Q: What chemical problem does this site pose for a binder? The target is a VOC family protein from Chitinimonas, and the binder is a small three-helix protein.
Target sequence: MNALNWFEIPANDLQRAIGFYQSVLGLSFTPDTCFDDVEIAVFPHSETGVGGALVKAAHLQPNAQGTIAYLGTSELDAVLARVPTAGGAVLKPKTFLHEDIGHIAVIRDSEGNTVGLHMPMQ
Starting binder sequence: SNRRMTAEERREFDELFRLGLEKAKRRRGGRPLTKNDVMRVFTLVNIHFQEGKLPRALRKMRAQ

Predicted starting complex, target first:
């Protein structure tokens, strides 16, 4: 059982945020059209996995300081190489932690959020 | 920022949420909603509440 059940990553420009995460992590987002006048972009997830969304909303603002979510990848080097051209920045480079953990990095996304990355041991 | 919800806003929130869940279930072909489906609808309805748009959203959903 994990403590996290849902997450929201704020965006000032939803399409820019979608483009960033698609190009950097290779993720395909599902547009939500349940309501005509509000849109979020849902992260891919299994039915029982932890879901989340990119959200443009007045009550959620991108920020460099706050909770850091670590997103998973099996291709950390390639991911980090794409971050600057996608409009972000690498804040902490690929860092080996432990043989049971793998590598982490920390980035700034296109919206200004601080986001972690985790590559488990392959 | 967090703000208090009036009794009228709570009724509007609850109704919009119910309608959103019904629409989400139709999109699944009647299959049960997952936890992520429910949270997704909540996120959308909460945006409407935080932005003062509950009455407009309700009118649009009822017209569908």

A: It asks for several chemistries side by side. The target offers an exposed aromatic ring, Phe35, amid the acids Asp32, Asp36 and Asp37. Beside them lies a greasy patch of Val38, Ile40, Val42 and Val55, and then a loop from His45 to Gly51 with exposed backbone, next to Trp6. The binder's helix 2 crosses most of this, with helices 1 and 3 flanking Phe35. All structures here, and all gains, losses and ties, are computed estimates, not measurements.

Q: Start on helix 2, where the binder's Asn36 hydrogen-bonds to the target's His45 and to the backbone of Gly49 and Gly51, and Met39 lies on Trp6. If we swap in the Asn36 to Ser, Met39 to Gln variant, does the binder hold on any differently?

A: Yes, it is predicted to lose hold, so the incumbent stays. Ser36 keeps His45 but loses Trp6 and both backbone bonds, while Gln39 still touches Trp6. Serine is probably too short to span the loop, though the two replacements aren't separated.

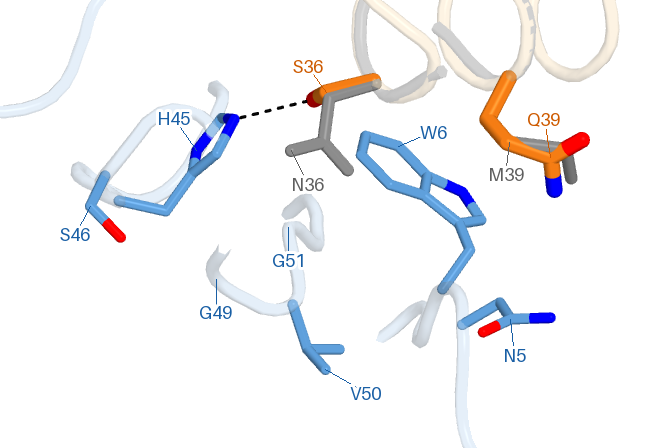
In this close-up of Asn36 to Ser and Met39 to Gln, the old side chains are gray, the new ones orange and the target's residues, including Trp6, His45, Gly49 and Gly51, blue. In every panel, a dashed line is a polar contact in that particular model; some don't hold up in repeat predictions, and the text doesn't count them.

Q: Next, Thr34 to Glu, in the loop before helix 2 and against the target's Glu47, with Lys60 to Arg on helix 3, near Asp37. Report the expected outcome relative to the incumbent.

A: Likely comparable, by prediction, and neither replacement is carried forward. Glu34 puts a negative charge near Glu47, and the binder's Arg28 loses its salt bridge to that same residue. Arg60, however, gains a salt bridge with the target's Asp36. The gain may offset the loss.

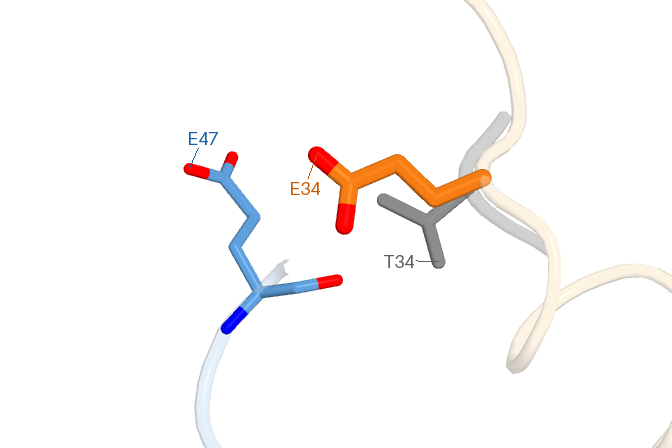
Close-up of Thr34 to Glu beside the target's Glu47.

Q: Now helix 1, where Arg27 bonds to the target's Thr33, and helix 3, where Met61 rests on Phe35. If Arg27 to Thr and Met61 to Glu were made, would you call the result a stronger or weaker binder?

A: Weaker, on the prediction, and the incumbent stands. Thr27 gives up Thr33 and touches only Cys34, and Glu61 has no steady contact. A charged side chain probably suits Phe35's ring less well than methionine does, but the pair can't be untangled.

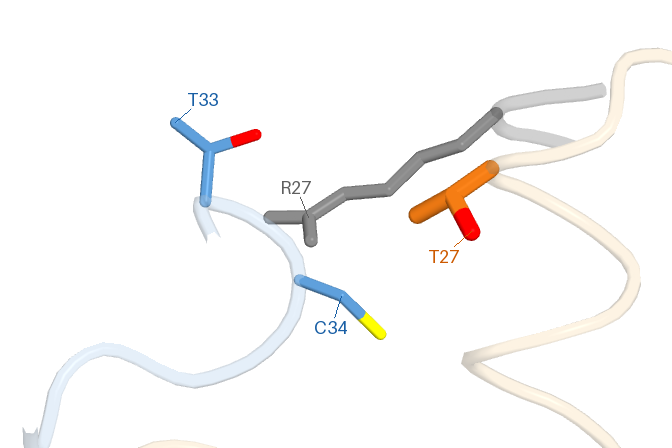
Close-up of Arg27 to Thr, with the target's Thr33 and Cys34.

Q: Back to helix 2: Asn36 to Tyr, with Arg40 to Lys, where Arg40 pairs with the target's Asp32 and packs against Val42. Does this variant hold on any differently?

A: Yes, it is expected to lose hold; the incumbent stays. Lys40 keeps both the salt bridge and Val42. Tyr36 still bonds to loop backbone, at Glu47 and Gly49, but loses its bonds to His45 and Gly51. The binder's Arg28 also loses its salt bridge to Glu47. The bulkier tyrosine may disturb the loop contacts, though the test doesn't isolate it.

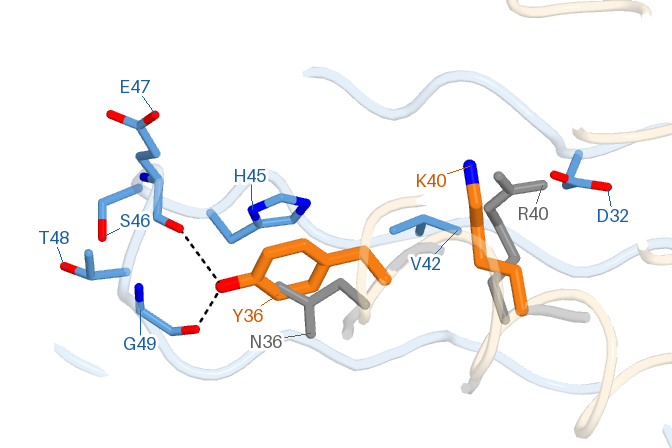
Close-up of Asn36 to Tyr and Arg40 to Lys, with the target's Asp32, Val42, His45, Glu47 and Gly49.

Q: Take Ile47, in helix 2 over the target's Val38, Val55 and Ala57. Report the expected outcome of Ile47 to Val, Met61 to Gln and Gln64 to Ser, the last at the chain's end.

A: Likely impaired relative to the incumbent, which is kept. Val47 reaches only Ala57, and Gln61 loses Phe35. Ser64 has no steady contact, but Gln64 had little to lose. The smaller valine probably fills the greasy patch less well; how the blame divides is unknown.

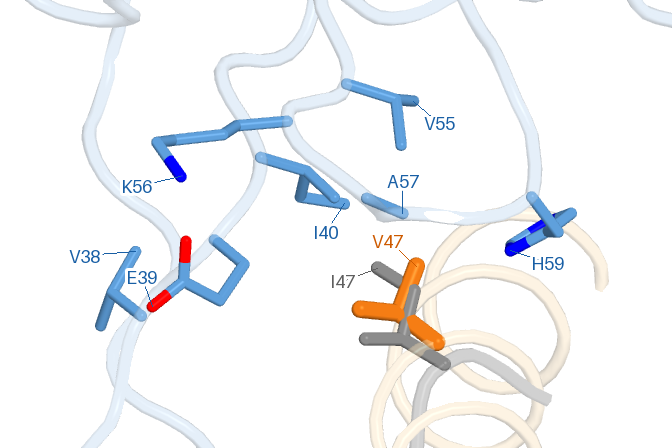
Close-up of Ile47 to Val, with the target's Val38, Val55 and Ala57.

Q: Consider Arg28 to Asp, opposite the target's Glu47; Leu44 to Arg, mid-helix 2 among Asp32, Phe35, Val38 and Ile40; and Asn46 to Tyr, near His59. Stronger or weaker binder?

A: Weaker, by prediction, so nothing is carried forward. The model can't place any of the three new side chains reliably, so new contacts can't be described. One plausible cost is at position 28, where a positive charge facing Glu47 becomes a negative one.

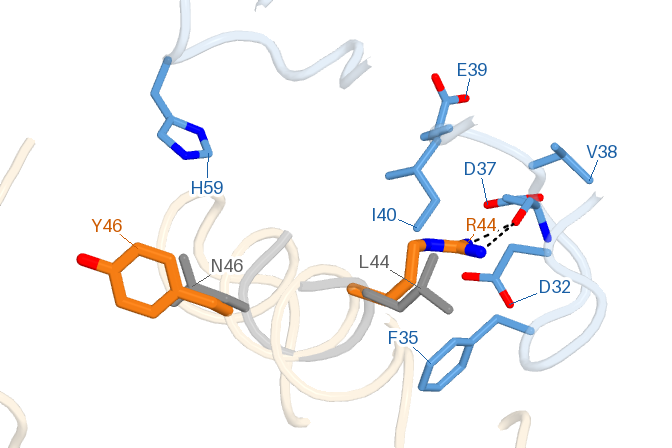
Close-up of Leu44 to Arg and Asn46 to Tyr, with the target's Asp32, Phe35, Val38, Ile40 and His59.

Q: What about Arg28 to Glu together with Ile47 to Lys? Does the binder hold onto the target any differently?

A: Yes, it is modelled as losing hold, and the incumbent stays. Glu28 has no steady contact in place of Arg28's salt bridge. Lys47 finds a salt bridge with the target's Glu39 and a bond to Lys56's backbone, but leaves Val38 and Val55. New polar contacts apparently don't repay the losses, perhaps because a charge suits this greasy patch poorly.

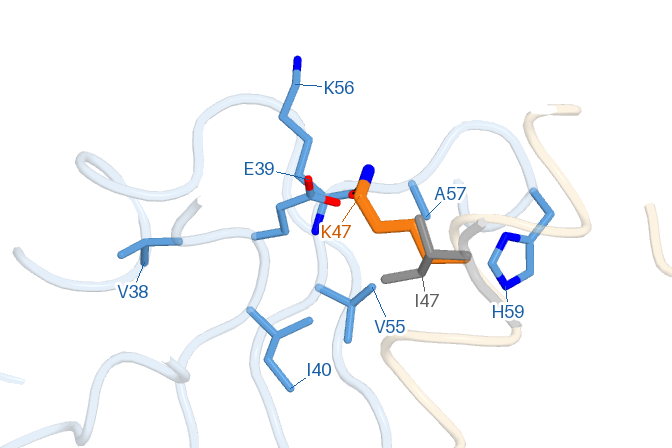
Close-up of Ile47 to Lys, with the target's Val38, Glu39, Val55, Lys56 and Ala57.

Q: On helix 1, Lys23 bonds to the backbone of the target's Cys34. Report the expected outcome of Lys23 to Met with Leu44 to Tyr.

A: Likely comparable to the incumbent, which remains in place. Met23 swaps the hydrogen bond for packing on Cys34 and Phe35. Tyr44 keeps Phe35 and Val38 but drops Asp32 and Ile40. Around Phe35, some binder neighbors move in and others move off, which fits a predicted tie.

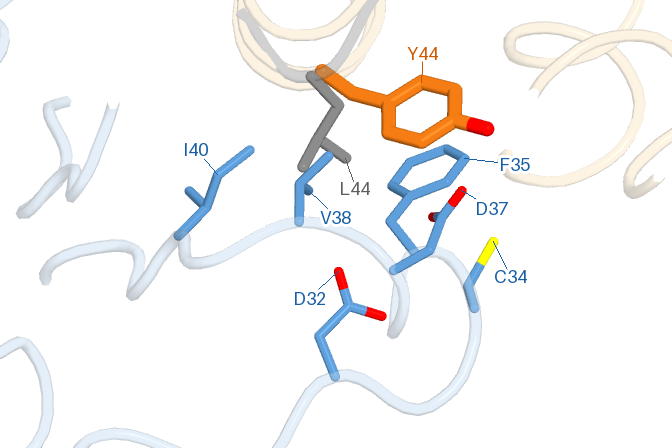
Close-up of Leu44 to Tyr, with the target's Asp32, Phe35, Val38 and Ile40.

Q: Lys35, at the start of helix 2, bonds to the backbone of the target's Asn5. If Lys35 to Thr and Met39 to Gln were made, would the binder be stronger or weaker?

A: Weaker, as predicted; the incumbent stays. Thr35 makes no steady contact, while Gln39 again stays on Trp6. Threonine is probably too short to replace lysine's reach, but Gln39 could also contribute.

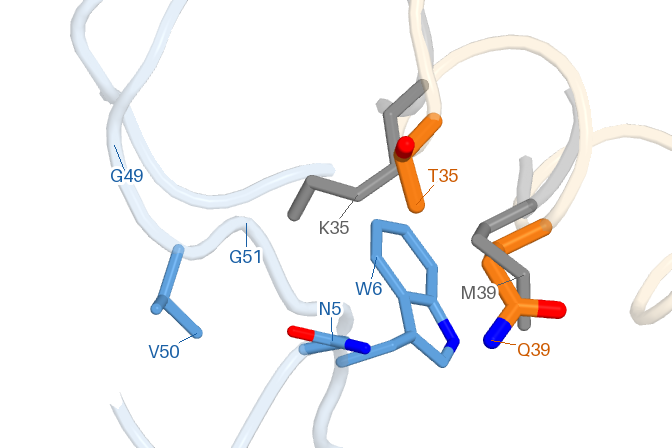
Close-up of Lys35 to Thr and Met39 to Gln, with the target's Asn5, Trp6 and Gly49.

Q: Now Arg27 to Ser on helix 1 and Arg40 to Ile on helix 2, which removes both arginines' polar contacts. Does the binder hold on any differently?

A: Yes, it is predicted to hold on better, and both replacements are carried forward. Ser27 touches nothing steadily. Ile40 gives up the salt bridge with the target's Asp32 but packs on Trp6 and Val42, and Lys35 now bonds to Gly49's backbone. A greasy side chain plausibly suits Trp6 and Val42 better than a charged one, though the credit is shared.

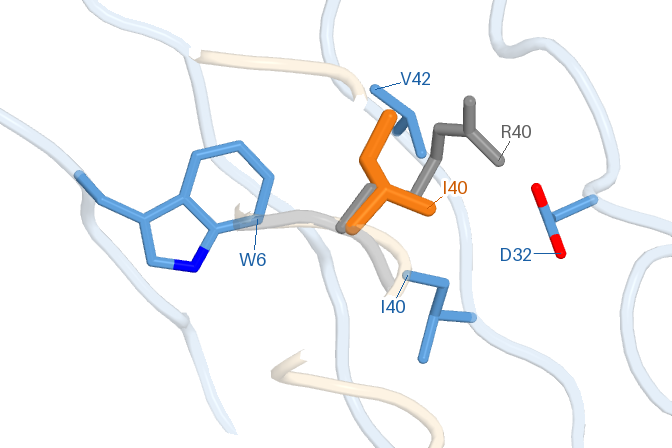
Close-up of Arg40 to Ile, with the target's Trp6, Asp32 and Val42.

Q: From this new incumbent, report the expected outcome of Lys23 to Met with Gln50 to Asn, late in helix 2 against the target's His59.

A: Likely impaired, so the incumbent is unchanged. Met23 again trades its bond to Cys34's backbone for packing on Cys34 and Phe35, and Asn50 still touches His59. Since Met23 appeared in a predicted tie earlier, the contacts don't settle which replacement does the harm.

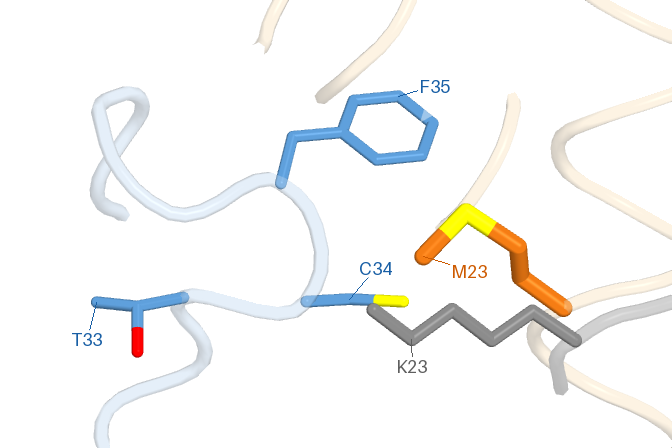
Close-up of Lys23 to Met, with the target's Cys34 and Phe35.

Q: Consider Met39 to His, over the target's Trp6, and Leu44 to Gln, among Asp32, Phe35, Val38 and Ile40. Stronger or weaker?

A: Stronger, by prediction, and both join the incumbent. His39 still packs on Trp6. Gln44 keeps Phe35, Val38 and Ile40 and adds hydrogen bonds to Asp32 and to Phe35's backbone. Glutamine's polar end probably suits this mixed spot, but His39 may share the credit.

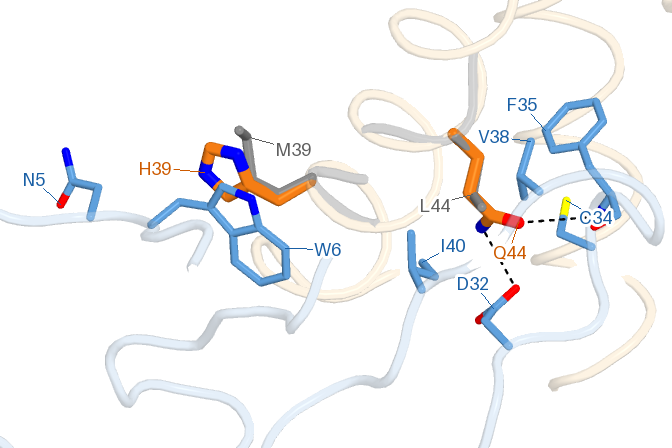
Close-up of Met39 to His and Leu44 to Gln, with the target's Trp6, Asp32, Phe35, Val38 and Ile40.

Q: Next come Ser27 to Glu; His48 to Leu, in helix 2 by the target's Phe35, Asp37 and Val38; and Lys53 to Arg, at helix 3. Does this variant hold on any differently?

A: Yes, it is expected to hold on better, and all three are carried forward. Glu27, like Ser27, has no steady contact. Leu48 loses the hydrogen bond to Asp37 but keeps Phe35 and Val38, while Arg53 gains a bond to Asp37's backbone. Leucine's greasy character plausibly suits Phe35 and Val38, though the three effects aren't separated.

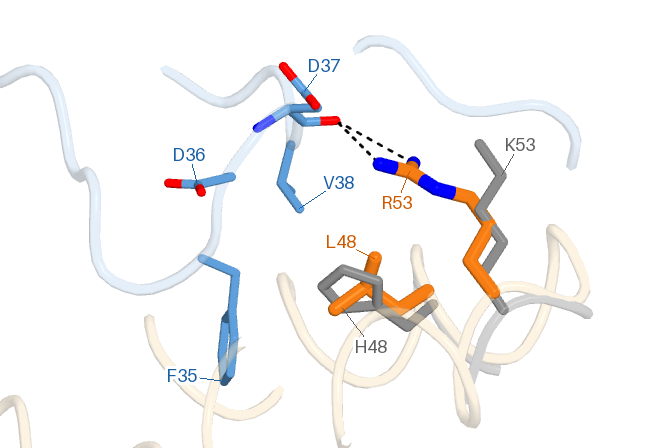
Close-up of His48 to Leu and Lys53 to Arg, with the target's Phe35, Asp37 and Val38.

Q: Against that incumbent, report the expected outcome of Ile40 to Val with Gln50 to Asp.

A: Likely impaired; neither is kept. Val40 touches the same target residues as Ile40: Trp6, Asp32 and Val42. Asp50 stays on His59 and adds a hydrogen bond through its own backbone, while the binder's Asn46 loses its bond to His59. These contacts don't clearly explain the predicted drop.

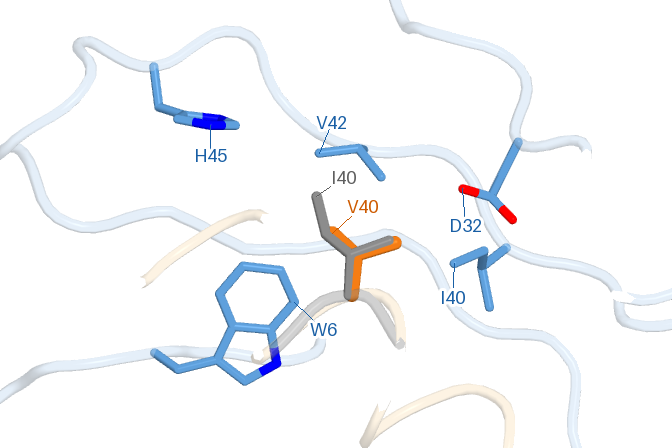
Close-up of Ile40 to Val, with the target's Trp6, Asp32 and Val42.

Q: If Asn2 to Ser near the N-terminus, Lys35 to Arg and Ile47 to Asn were made, would the binder be stronger or weaker?

A: Weaker, on the prediction, so the incumbent stays. Arg35 keeps the bond to Gly49's backbone but leaves Thr48, and Ser2 gives up only a marginal contact. Asn47 touches the target's Ala57 and His59 but loses Val38 and Val55. A polar side chain probably suits that patch poorly, though the other changes could matter.

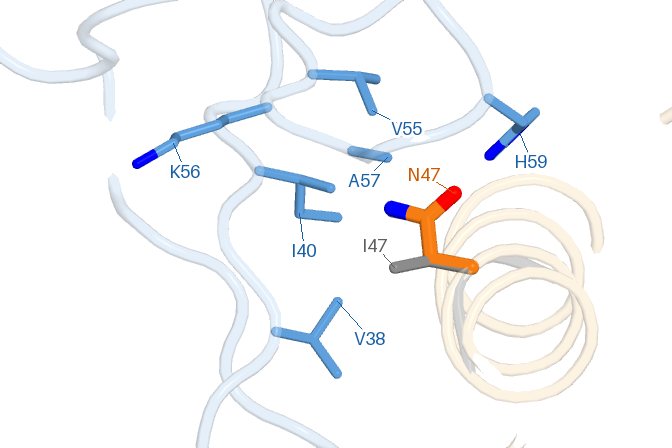
Close-up of Ile47 to Asn, with the target's Val38, Val55, Ala57 and His59.

Q: Try Gly20 to Asp, on helix 1 near the target's Cys34 and Phe35, with Ile47 to Leu and Leu48 to Ala. Does the binder hold on any differently?

A: Yes, it is predicted to lose hold by a large margin; the incumbent stands. Leu47 keeps Val38 and Val55 but not Ala57. Ala48 has no steady contact, and is probably too small to cover Phe35 and Val38. Asp20 touches Cys34, yet Lys23's bond to that residue's backbone disappears. No single replacement can be blamed.

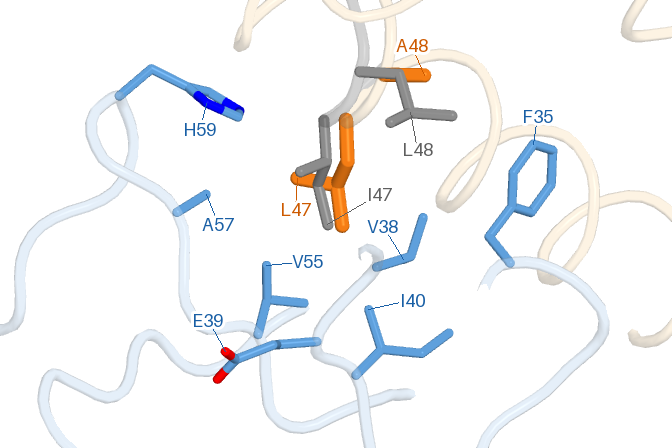
Close-up of Ile47 to Leu and Leu48 to Ala, with the target's Phe35, Val38, Val55 and Ala57.

Q: Report the expected outcome of Lys23 to Arg with Gln44 to Ala.

A: Likely impaired relative to the incumbent, which is retained. Arg23 still touches Cys34 but loses the bond to its backbone. Ala44 keeps only Phe35, losing both hydrogen bonds and its contacts with Asp32, Val38 and Ile40. Alanine is probably too small and too plain for that spot, but Arg23 may add to the loss.

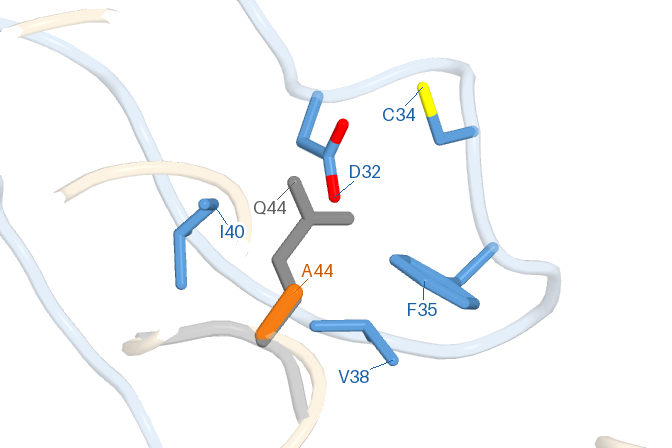
Close-up of Gln44 to Ala, with the target's Asp32, Phe35, Val38 and Ile40.

Q: And Gly20 to Lys with Gln50 to Asn: stronger or weaker?

A: Much weaker, by prediction, and the incumbent is kept. Lys20 packs on the target's Phe35, but the binder's Leu16 leaves that ring and Lys23 loses Cys34 altogether. Asn50 still touches His59. A side chain at position 20 may crowd its neighbors, though Asn50 isn't ruled out as a contributor.

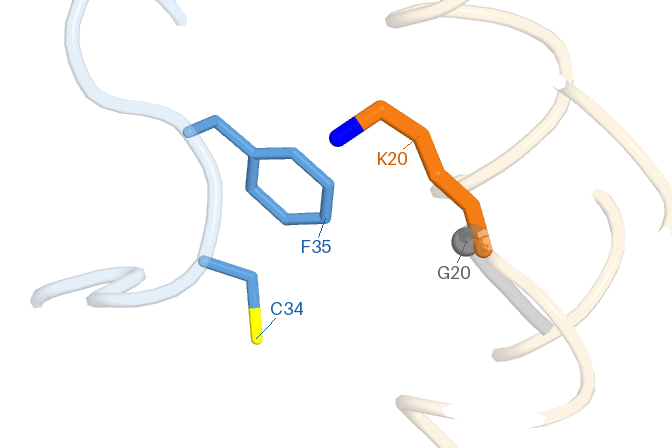
Close-up of Gly20 to Lys, with the target's Cys34 and Phe35.

Q: Consider Leu16 to Tyr, on helix 1 against the target's Phe35, with Asn46 to Gln, which faces His59. Does the binder hold on any differently?

A: Yes, it is predicted to lose hold by a large margin, so the incumbent stays. Tyr16 still packs on Phe35, but Gln46 loses the hydrogen bond to His59, and Gln44 loses its bond to Phe35's backbone. These changes look too modest to explain so large a drop.

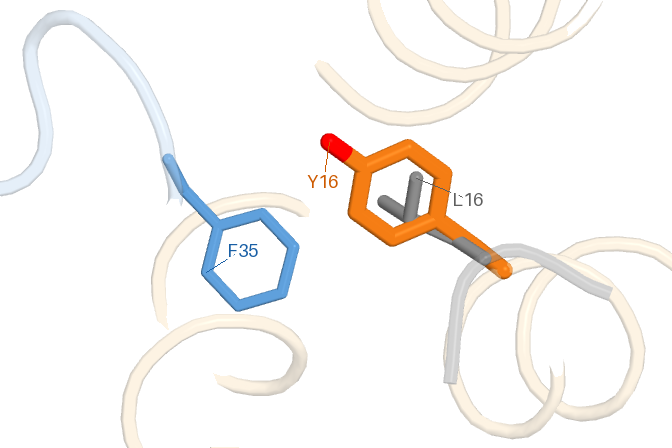
Close-up of Leu16 to Tyr against the target's Phe35.

Q: Which design finishes as the overall best?

A: The incumbent carrying Arg27 to Glu, Met39 to His, Arg40 to Ile, Leu44 to Gln, His48 to Leu and Lys53 to Arg. It is predicted to be a far stronger binder than the start.
Final binder sequence: SNRRMTAEERREFDELFRLGLEKAKRERGGRPLTKNDVHIVFTQVNILFQEGRLPRALRKMRAQ

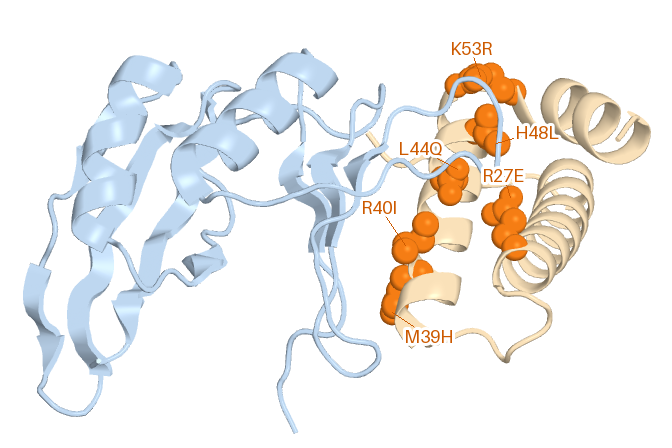
The whole final complex, with the target pale blue, the binder pale orange and the side chains that differ from the start shown as orange spheres.

Q: What does this target want from a binder?

A: The predictions favor a greasy core on helix 2. Ile47 belongs over the target's Val38, Val55 and Ala57: valine, leucine, lysine and asparagine all appear in losing variants, always with other changes. Position 40 favors isoleucine by Trp6 and Val42, and position 48 favors leucine by Phe35 and Val38. Leu16 and Met61 complete the cover over Phe35, where polar replacements of Met61 coincide with losses.

Position 44 needs reach plus polarity: glutamine does best, tyrosine ties, and alanine and arginine sit in losing variants. At the loop, Asn36 and Lys35 supply hydrogen bonds to exposed backbone, and shorter side chains there coincide with losses. Histidine works over Trp6 at position 39. Arg28 should stay positive opposite Glu47, and Lys23 is best left as lysine, although methionine once ties.

What to avoid, on these predictions, is any side chain at Gly20, acids at position 28, and charge or lost bulk at position 47. Position 27 looks free, since the best design has no steady contact there. Most replacements were tested together, so these are leanings, not isolated effects.